# Substitutions in a minibinder for a protein-serine/threonine phosphatase

The target is a protein-serine/threonine phosphatase from Euteleostomi.

Target sequence: MDNTSIITQVANPKEEEIISSSQEKVSQSNSSLKKHRSRSIFSPFFCCFRNYNVDPPLQNNKTCSLPPPAEENSGSPKCDQVQVIPIPDSPAKYLLPDVSITDYGKNCVVIDLDETLVHSSFKPISNADFIVPVEIDGTVHQVYVLKRPHVDEFLQKMGELFECVLFTASLAKYADPVADLLDQWGVFRARLFRESCVFHRGNYVKDLSRLGRQLSKVIIVDNSPASYIFHPENAVPVQSWFDDMTDTELLDLLPLFEGLSREQDVYSVLQSLRAR

Starting binder: GKKEYLKSYYKRQIKRLKRYIREFIEEFTEMMEELEEMMEEFEEADDDDDEEEIEEMEEYIEDMIEIIEDFMNRMFRAIRNLQYYAGALAALQ

Predicted structure:
């Protein structure tokens, strides 16, 4: 049963009410309560909900570290369409800091969170592994989180083999507390959130060229093919996970990752995986 | 063999994603109803009584909007995954 009518209802009537606030200037309310406030102060947020078929809201902050790494000019602008990935001899705005000494020589693995390692819902789940409170001015909303089977063993092993980085299209407000509870061993050397993604054709894309690591030594583990559309050759796809407690996919992947951890160039192994 | 395995795999993913998306739509609808109620209270609040309480209502509404935006992104990701698997299944004709 497809229920597209619900989405349509949300998109249209609320937008019109939000926009019509300028009409309330008539101050004839000599004795009746008049609204002094208008929901239009929130309209920047609501403009982003108007159309599900267009790009989702951009973060309102242009300082989300997505400017080009350099002004394209170490001196003279030559706009000839050469797509050159800058070498970090300019003030680089890479997503990751320099690699830690303890990770020298390790390949880098970018790991997705939602539907890859965990699944969360606002609906109460009696067997939730975590309950993450989100306090909103005296009201506590709870996010119920299930852990994918074997995720603890998977993360601990991956942390030994790789420089692991959490990279999610979710907001830090939700993903960071989940990661705190999930990663009790410090496996993730860095955590990257929605503002680190590139919004492209309706998708938050994880552009690996922005990490500051050699791409031949980078692997991405993500349940959403749209997340790695710029670098499909670097991907180890995984199934979306929601609540199947018989799932063994994280364990089944460990032998592949043990091999990948010893490769100086991950592309040949990953190409072999795609050819199967 | 492999083609039949892939067809079964894609069909199962599509079925799970459809259920998940339906549950998302239900949760989203409930959150939007709550937001609408808070917006009505905010618009009707009496300026004379408690400016601190009104400021708290505004902060609450802003936080709720952020929650809804994050939830919508997850719903959109699920929809994109569904489109991917549906296309992959169709290509196995």
């Amino acid at each position: 049963m497809d229920n597209t009518s619900i989405i349509t209802q949300v998109a249209n009537p609320k937008e019109e009410e939000i926009i019509s606030s300028s009409q309330e200037k008539v101050s004839q309310s000599n004795s009746s309560l008049k609204k002094h406030r208008s929901r239009s102060i929130f309209s920047p947020f609501f403009c982003c909900f108007r159309n599900y078929n267009v790009d989702p809201p951009l973060q309102n902050n242009k300082t989300c570290s997505l400017p080009p790494p350099a002004e394209e000019n170490s001196g003279s602008p030559k706009c000839d369409q050469v797509q050159v990935i800058p070498i970090p001899d300019s003030p680089a705005k890479y997503l990751l800091p320099d690699v830690s000494i303890t990770d020298y020589g390790k390949n880098c693995v970018v790991i997705d969170l939602d539907e890859t390692l965990v699944h969360s819902s606002f609906k109460p789940i009696s067997n939730a592994d975590f309950i993450v409170p989100v306090e909103i001015d005296g009201t506590v909303h709870q996010v119920y989180v299930l852990k994918r089977p074997h995720v603890d063993e998977f993360l601990q092993k991956m942390g030994e083999l790789f420089e692991c980085v959490l990279f999610t299209a979710s907001l830090a407000k939700y993903a960071d507390p989940v990661a705190d509870l999930l990663d009790q061993w410090g496996v993730f050397r860095a955590r990257l959130f929605r503002e680190s993604c590139v919004f492209h054709r309706g998708n938050y894309v994880k552009d690996l060229s922005r990490l500051g690591r050699q791409l031949s030594k980078v692997i991405i583990v993500d349940n959403s093919p749209a997340s790695y559309i710029f670098h499909p050759e670097n991907a180890v796809p995984v199934q979306s996970w929601f609540d199947d407690m018989t799932d063994t996919e994280l364990l089944d992947l460990l032998p592949l990752f043990e091999g990948l951890s010893r490769e100086q160039d991950v592309y040949s192994v990953l190409q072999s995986l795609r050819a199967r | 063999g492999k083609k039949e395995y892939l067809k079964s795999y894609y069909k199962r993913q599509i079925k799970r994603l459809k259920r998940y998306i339906r549950e998302f739509i239900e949760e989203f609808t409930e959150m939007m109803e709550e937001l609408e109620e808070m917006m009505e209270e905010f618009e009707e609040a009496d300026d004379d009584d408690d400016e601190e309480e009104i400021e708290e209502m505004e902060e609450y509404i802003e936080d709720m909007i952020e929650i809804i935006e994050d939830f919508m992104n997850r719903m959109f990701r699920a929809i994109r995954n569904l489109q991917y698997y549906a296309g992959a299944l169709a290509a196995l004709q």

Every structure and outcome here comes from computation, not from an assay.

## Variant 1

Is E44Q + I67M + I68K + R74Q predicted to bind better than, worse than or like the starting design?

Result: Far worse, with no reliable pose. In the starting binder, helix 2 rests Ile67 on target Phe122, Val134 and Ile136, and Ile68 on target Phe49, while Arg74 pairs with target Glu115. Removing that charge and putting lysine against an aromatic ring could both be costly. The starting design remains the current lead.

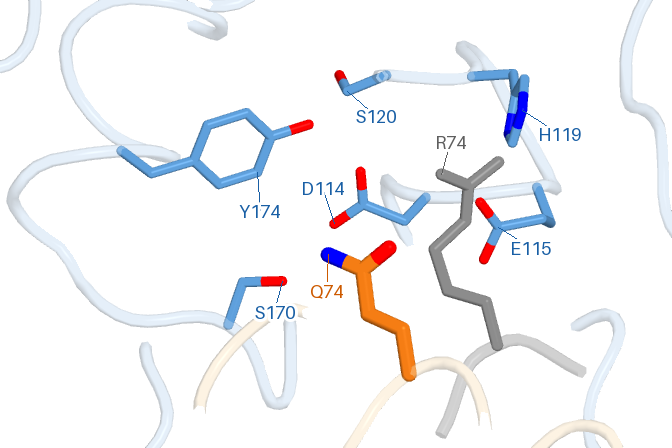
R74Q near target Asp114, Glu115 and Ser120, with the old side chain gray, the new one orange and target residues blue. Only one of the repeated predictions is pictured each time, with dashes for its possible hydrogen bonds; the discussion ignores those that don't recur across predictions.

## Variant 2

Does Y20N + Y60V + M72P + Y84F strengthen predicted binding?

Result: No, it gets far weaker, and the binder cannot be placed confidently. The lead's Tyr60 hydrogen-bonds to target His141, which valine cannot do, and its Met72 lies against target Phe49 and Tyr52. Proline there may disrupt helix 2, though no substitution is isolated.

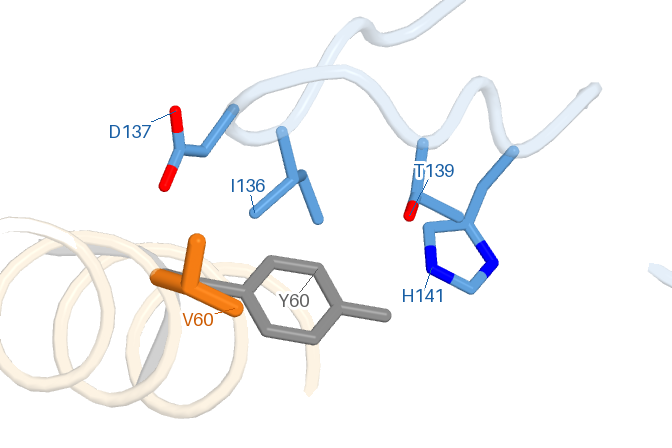
Y60V, overlaid on the earlier pose, near target Ile136, Thr139 and His141.

## Variant 3

Does A45Y + I65G + I67M + R77Y gain or lose predicted affinity?

Result: It loses a great deal, and no dependable pose emerges. In the lead's helix 2, Ile65 covers target Phe42 and Phe45, and Arg77 forms a salt bridge with target Asp112. Glycine offers no side chain and tyrosine no positive charge, so either could contribute.

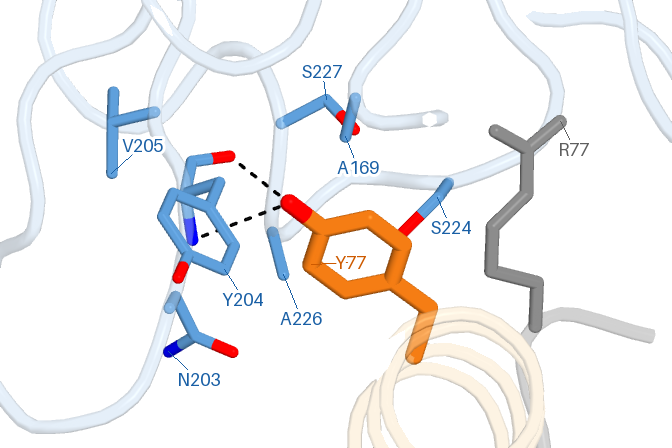
R77Y near target Tyr204, Ser224 and Ser227.

## Variant 4

Does F42G + E69I + F76L + R80M leave predicted binding unchanged?

Result: No, it falls sharply, and the binder sits differently. Its Phe42, in helix 1, had nestled against target Arg37, Ile41 and Phe42, its Glu69 against target Phe45, and its Phe76 against target Tyr52. None of their replacements holds a contact, suggesting that lost packing matters. Binder Met80 still touches target Asn203, without arginine's hydrogen bond.

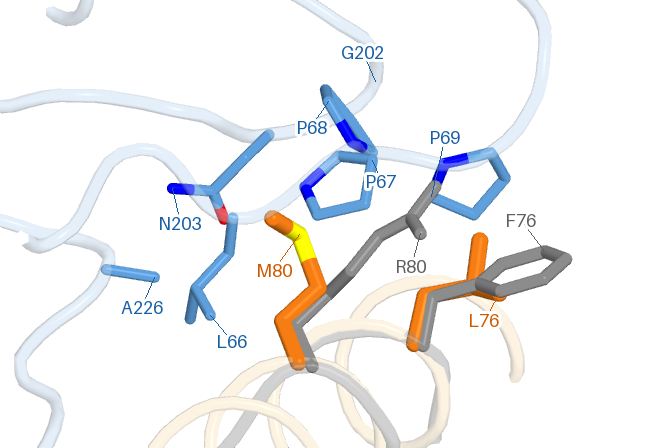
R80M and F76L near target Gly202, Asn203 and Ala226, with the old binder overlaid on the new pose.

## Variant 5

Is T29S + E34K + L35H + F76R a predicted upgrade over the current lead?

Result: No, it is a large downgrade, with no trustworthy pose. The three helix 1 positions had little or no target contact, whereas binder Phe76 lay on target Tyr52. Losing that ring may hurt, but histidine in place of Leu35 could also unsettle the binder's fold.

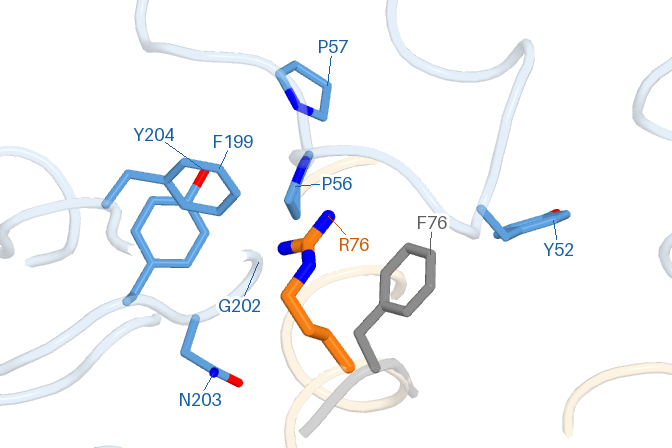
F76R, overlaid on the earlier pose, near target Tyr52, Phe199 and Tyr204.

## Variant 6

How should E27Q + E58M + Y60I + N81L be rated: better, worse or equivalent?

Result: A far worse predicted binder, in a shifted pose. Binder Met58 loses glutamate's contact with target Ile41 and Phe42. Binder Ile60 keeps target Ile136 but drops the His141 hydrogen bond, and binder Leu81 gives up bonds to target Asn223 and Ser224. Nonpolar side chains seem poorly suited to these polar partners.

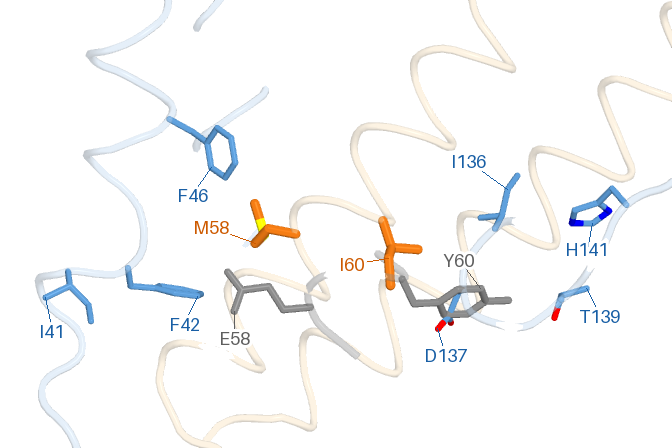
Y60I and E58M near target Ile41, Phe42, Ile136 and His141.

## Variant 7

Is E23L + E43I + R77K + N81D expected to strengthen binding?

Result: No, predicted binding is plainly weaker. Binder Ile43 forfeits salt bridges to target Lys35 and Arg39. Binder Lys77 stays positive but no longer pairs with target Asp112, hinting that arginine's reach and shape matter. Binder Asp81 bonds to target Ser224 but loses Asn223.

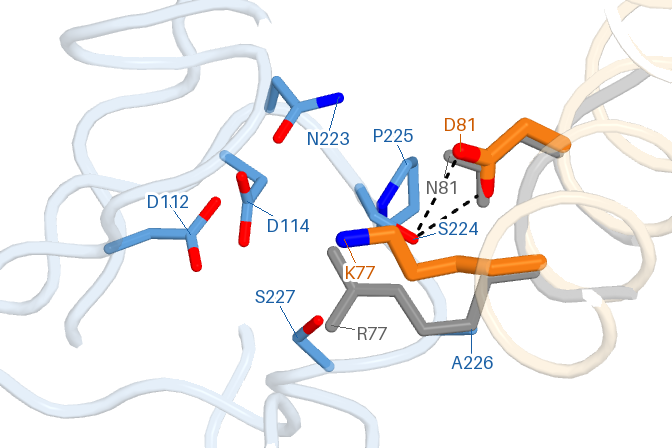
R77K and N81D near target Asp112, Asn223 and Ser224, with the old binder overlaid on the new pose.

## Variant 8

Does F28I + E43D + I61V + N81F gain or lose affinity against the current lead?

Result: It is predicted to lose heavily, and its pose is uncertain. Shortening binder Glu43 may put target Lys35 and Arg39 out of reach, and trimming binder Ile61 may loosen its fit against target Phe42. Phenylalanine also cannot supply binder Asn81's hydrogen bonds.

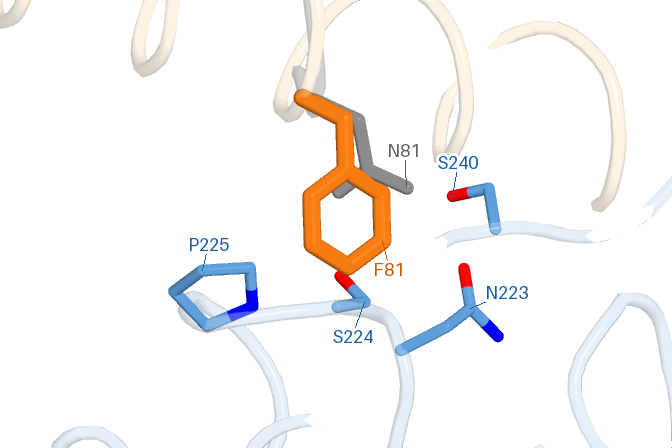
N81F, overlaid on the earlier pose, near target Asn223, Ser224 and Ser240.

## Variant 9

Does E27Q alone leave binding unchanged?

Result: Yes, the prediction is about the same. This helix 1 residue trades a hydrogen bond to target Ser121 for one to the backbone of target Phe122, and still leans on Lys123. Its charge appears dispensable, which points to the other substitutions in variant 6. The lead keeps Glu27.

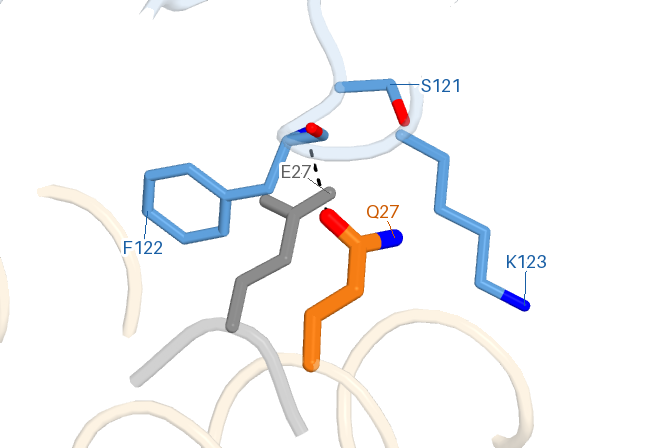
E27Q near target Ser121, Phe122 and Lys123.

## Variant 10

Is D63E an upgrade over the current lead?

Result: Yes, it is a predicted upgrade and becomes the current lead. In helix 2, binder Asp63 touched target Ile136 and formed a salt bridge with Lys173. The longer glutamate only grazes them and target Glu135 and Tyr174. The pose shifts, and the contacts do not explain the gain.

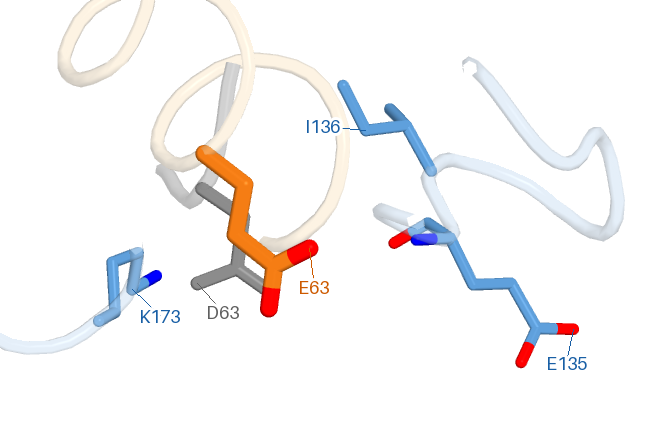
D63E near target Glu135, Ile136 and Lys173.

## Variant 11

Is Y20A + E66D + N73V + Y84W a better, worse or equivalent binder?

Result: A better one by prediction, and all four substitutions carry forward. Binder Asp66 keeps the salt bridge to target Lys173 and adds contact with Tyr174. Binder Ala20, Val73 and Trp84 retain packing on target Phe242, Tyr204 and Pro225, respectively. As the pose shifts, binder Asp70 and Arg74 gain hydrogen bonds to target Ser170 and His119. A closer fit along helix 2 may explain the improvement.

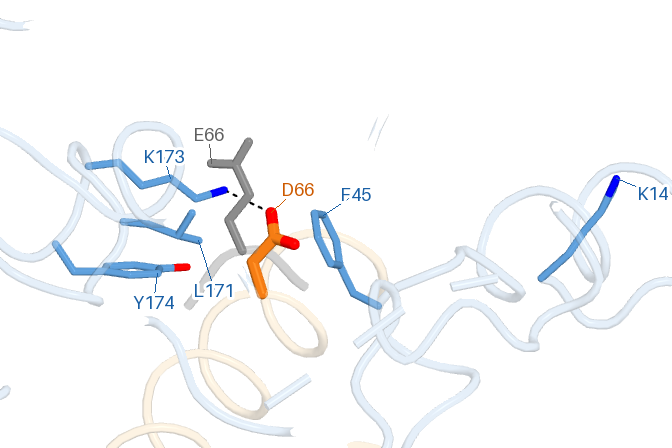
E66D near target Leu171, Lys173 and Tyr174.

## Variant 12

Does E69D strengthen predicted binding?

Result: No, it stays about the same, and the lead stands. Binder Glu69 only brushed target Phe49 and Arg194, while the shorter aspartate forms a salt bridge with Arg194. That arginine already pairs with the lead's Asp70, so a second acid may add little.

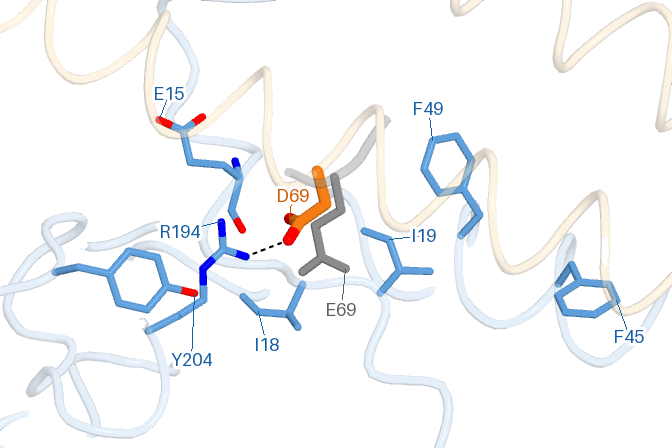
E69D near target Phe45, Phe49 and Arg194.

## Variant 13

Does E62Q gain or lose predicted affinity?

Result: Neither; it is roughly conserved. At this helix 2 position, neither glutamate nor glutamine holds a lasting target contact, so the charge probably matters little. The lead keeps Glu62.

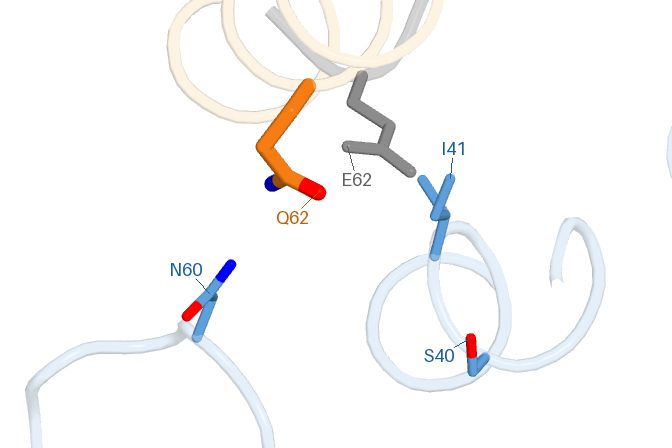
E62Q near target Ser40, Ile41 and Asn60.

## Variant 14

Does Y9R + E34Y + D66Y + R80Y leave predicted binding unchanged?

Result: Yes, essentially, so it is not adopted. Binder Arg9 gains a salt bridge to target Glu249, and binder Tyr80 spreads over target Asn203, Pro225 and Ala226, without the Asn203 hydrogen bond. Binder Tyr34 loses a hydrogen bond to target His141, and binder Tyr66 the salt bridge to target Lys173. Gains and losses may cancel.

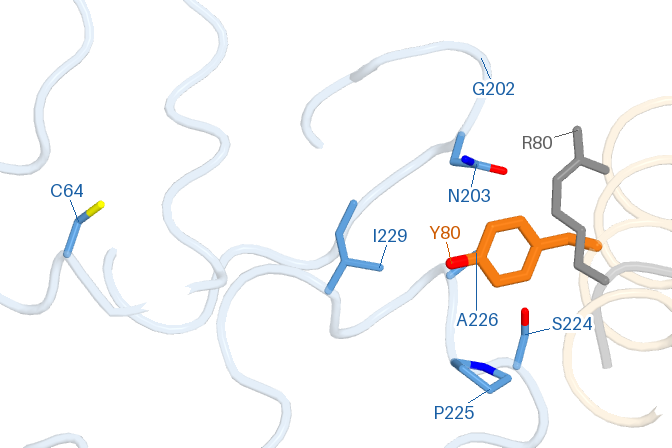
R80Y near target Asn203, Pro225 and Ala226.

## Variant 15

Is R16K + I25Y + E69D + D70N an upgrade over the current lead?

Result: Yes, a predicted upgrade, and it becomes the current lead. Binder Asn70 swaps a salt bridge with target Arg194 for a hydrogen bond and keeps its bonds to Ser170 and the Leu171 backbone, while binder Asp69 takes over the salt bridge. Binder Lys16 adds packing on target Phe242, and binder Tyr25 makes no lasting contact. E69D alone changed little, so the gain needs at least one of the others; perhaps moving the charge helps.

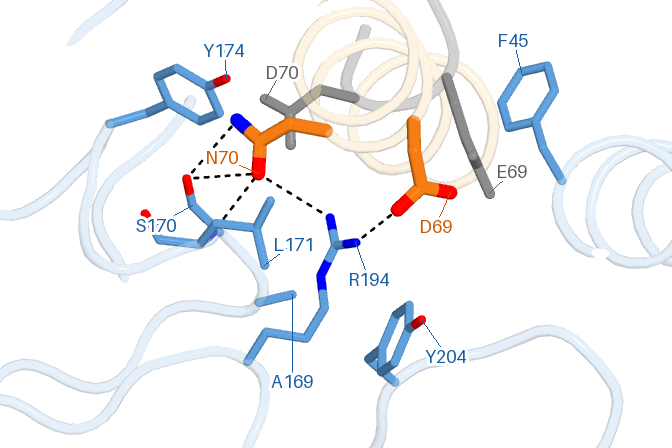
D70N and E69D near target Ser170, Leu171 and Arg194.

## Variant 16

Is F24Q + A45R + Y60H + N81S better, worse or equivalent?

Result: Plainly worse in predicted binding. Binder Gln24 loses phenylalanine's packing on target His119 and Phe242, and binder Arg45, in the loop, loses a backbone bond to target Arg37. Binder His60 leaves target Ile136. Binder Ser81, probably too short, bonds only to the backbone of target Asn223, where asparagine also reached Ser224 and Ser240.

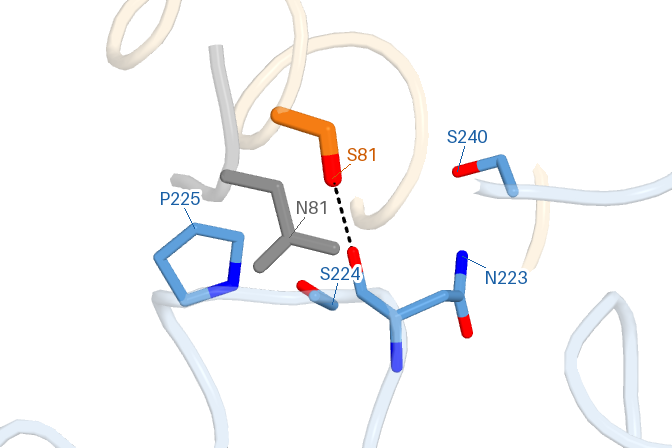
N81S near target Asn223, Ser224 and Ser240.

## What this target wants

The best design overall is variant 15, predicted to bind far better than the start, with a confident interface. It carries R16K + Y20A + I25Y + D63E + E66D + E69D + D70N + N73V + Y84W.

Final binder: GKKEYLKSYYKRQIKKLKRAIREFYEEFTEMMEELEEMMEEFEEADDDDDEEEIEEMEEYIEEMIDIIDNFMVRMFRAIRNLQWYAGALAALQ

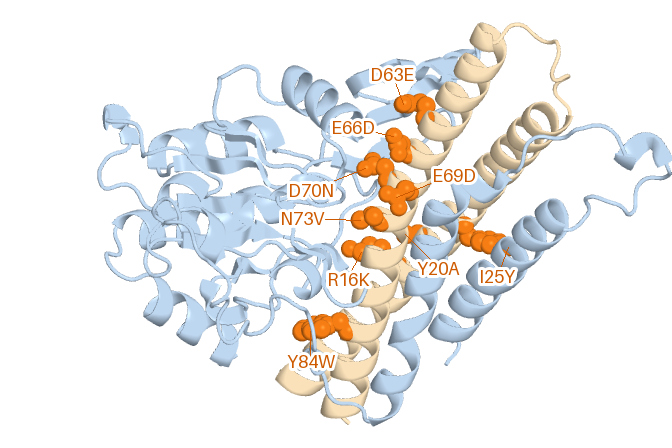
The final complex, with the target pale blue, the binder pale orange and side chains that differ from the start as orange spheres.

The predictions favor keeping the binder's nonpolar packing: Met39, Phe42, Ile61 and Ile65 around target Phe42, Ile67 on target Phe122, Val134 and Ile136, and Phe24, Tyr60 and Phe76 on target Phe242, Ile136 and Tyr52, respectively.

They also favor matched polar groups. Binder Arg74 and Arg77 meet target Asp112, Asp114, Glu115 and Asp222, while binder Asn70 and Asn81 hydrogen-bond around target Ser170 and Asn223. Binder acids face target Arg39 from position 43, Lys173 from 63 and 66, and Arg194 from 69. Glu63 is the only gain shown in isolation, and positions 27 and 62 tolerate glutamine.

The predictions disfavor glycine or proline at helical contacts, and every variant that replaces binder Glu43, Tyr60, Phe76, Arg77 or Asn81 fares worse. Those substitutions all come in groups, so the blame on any one remains an inference.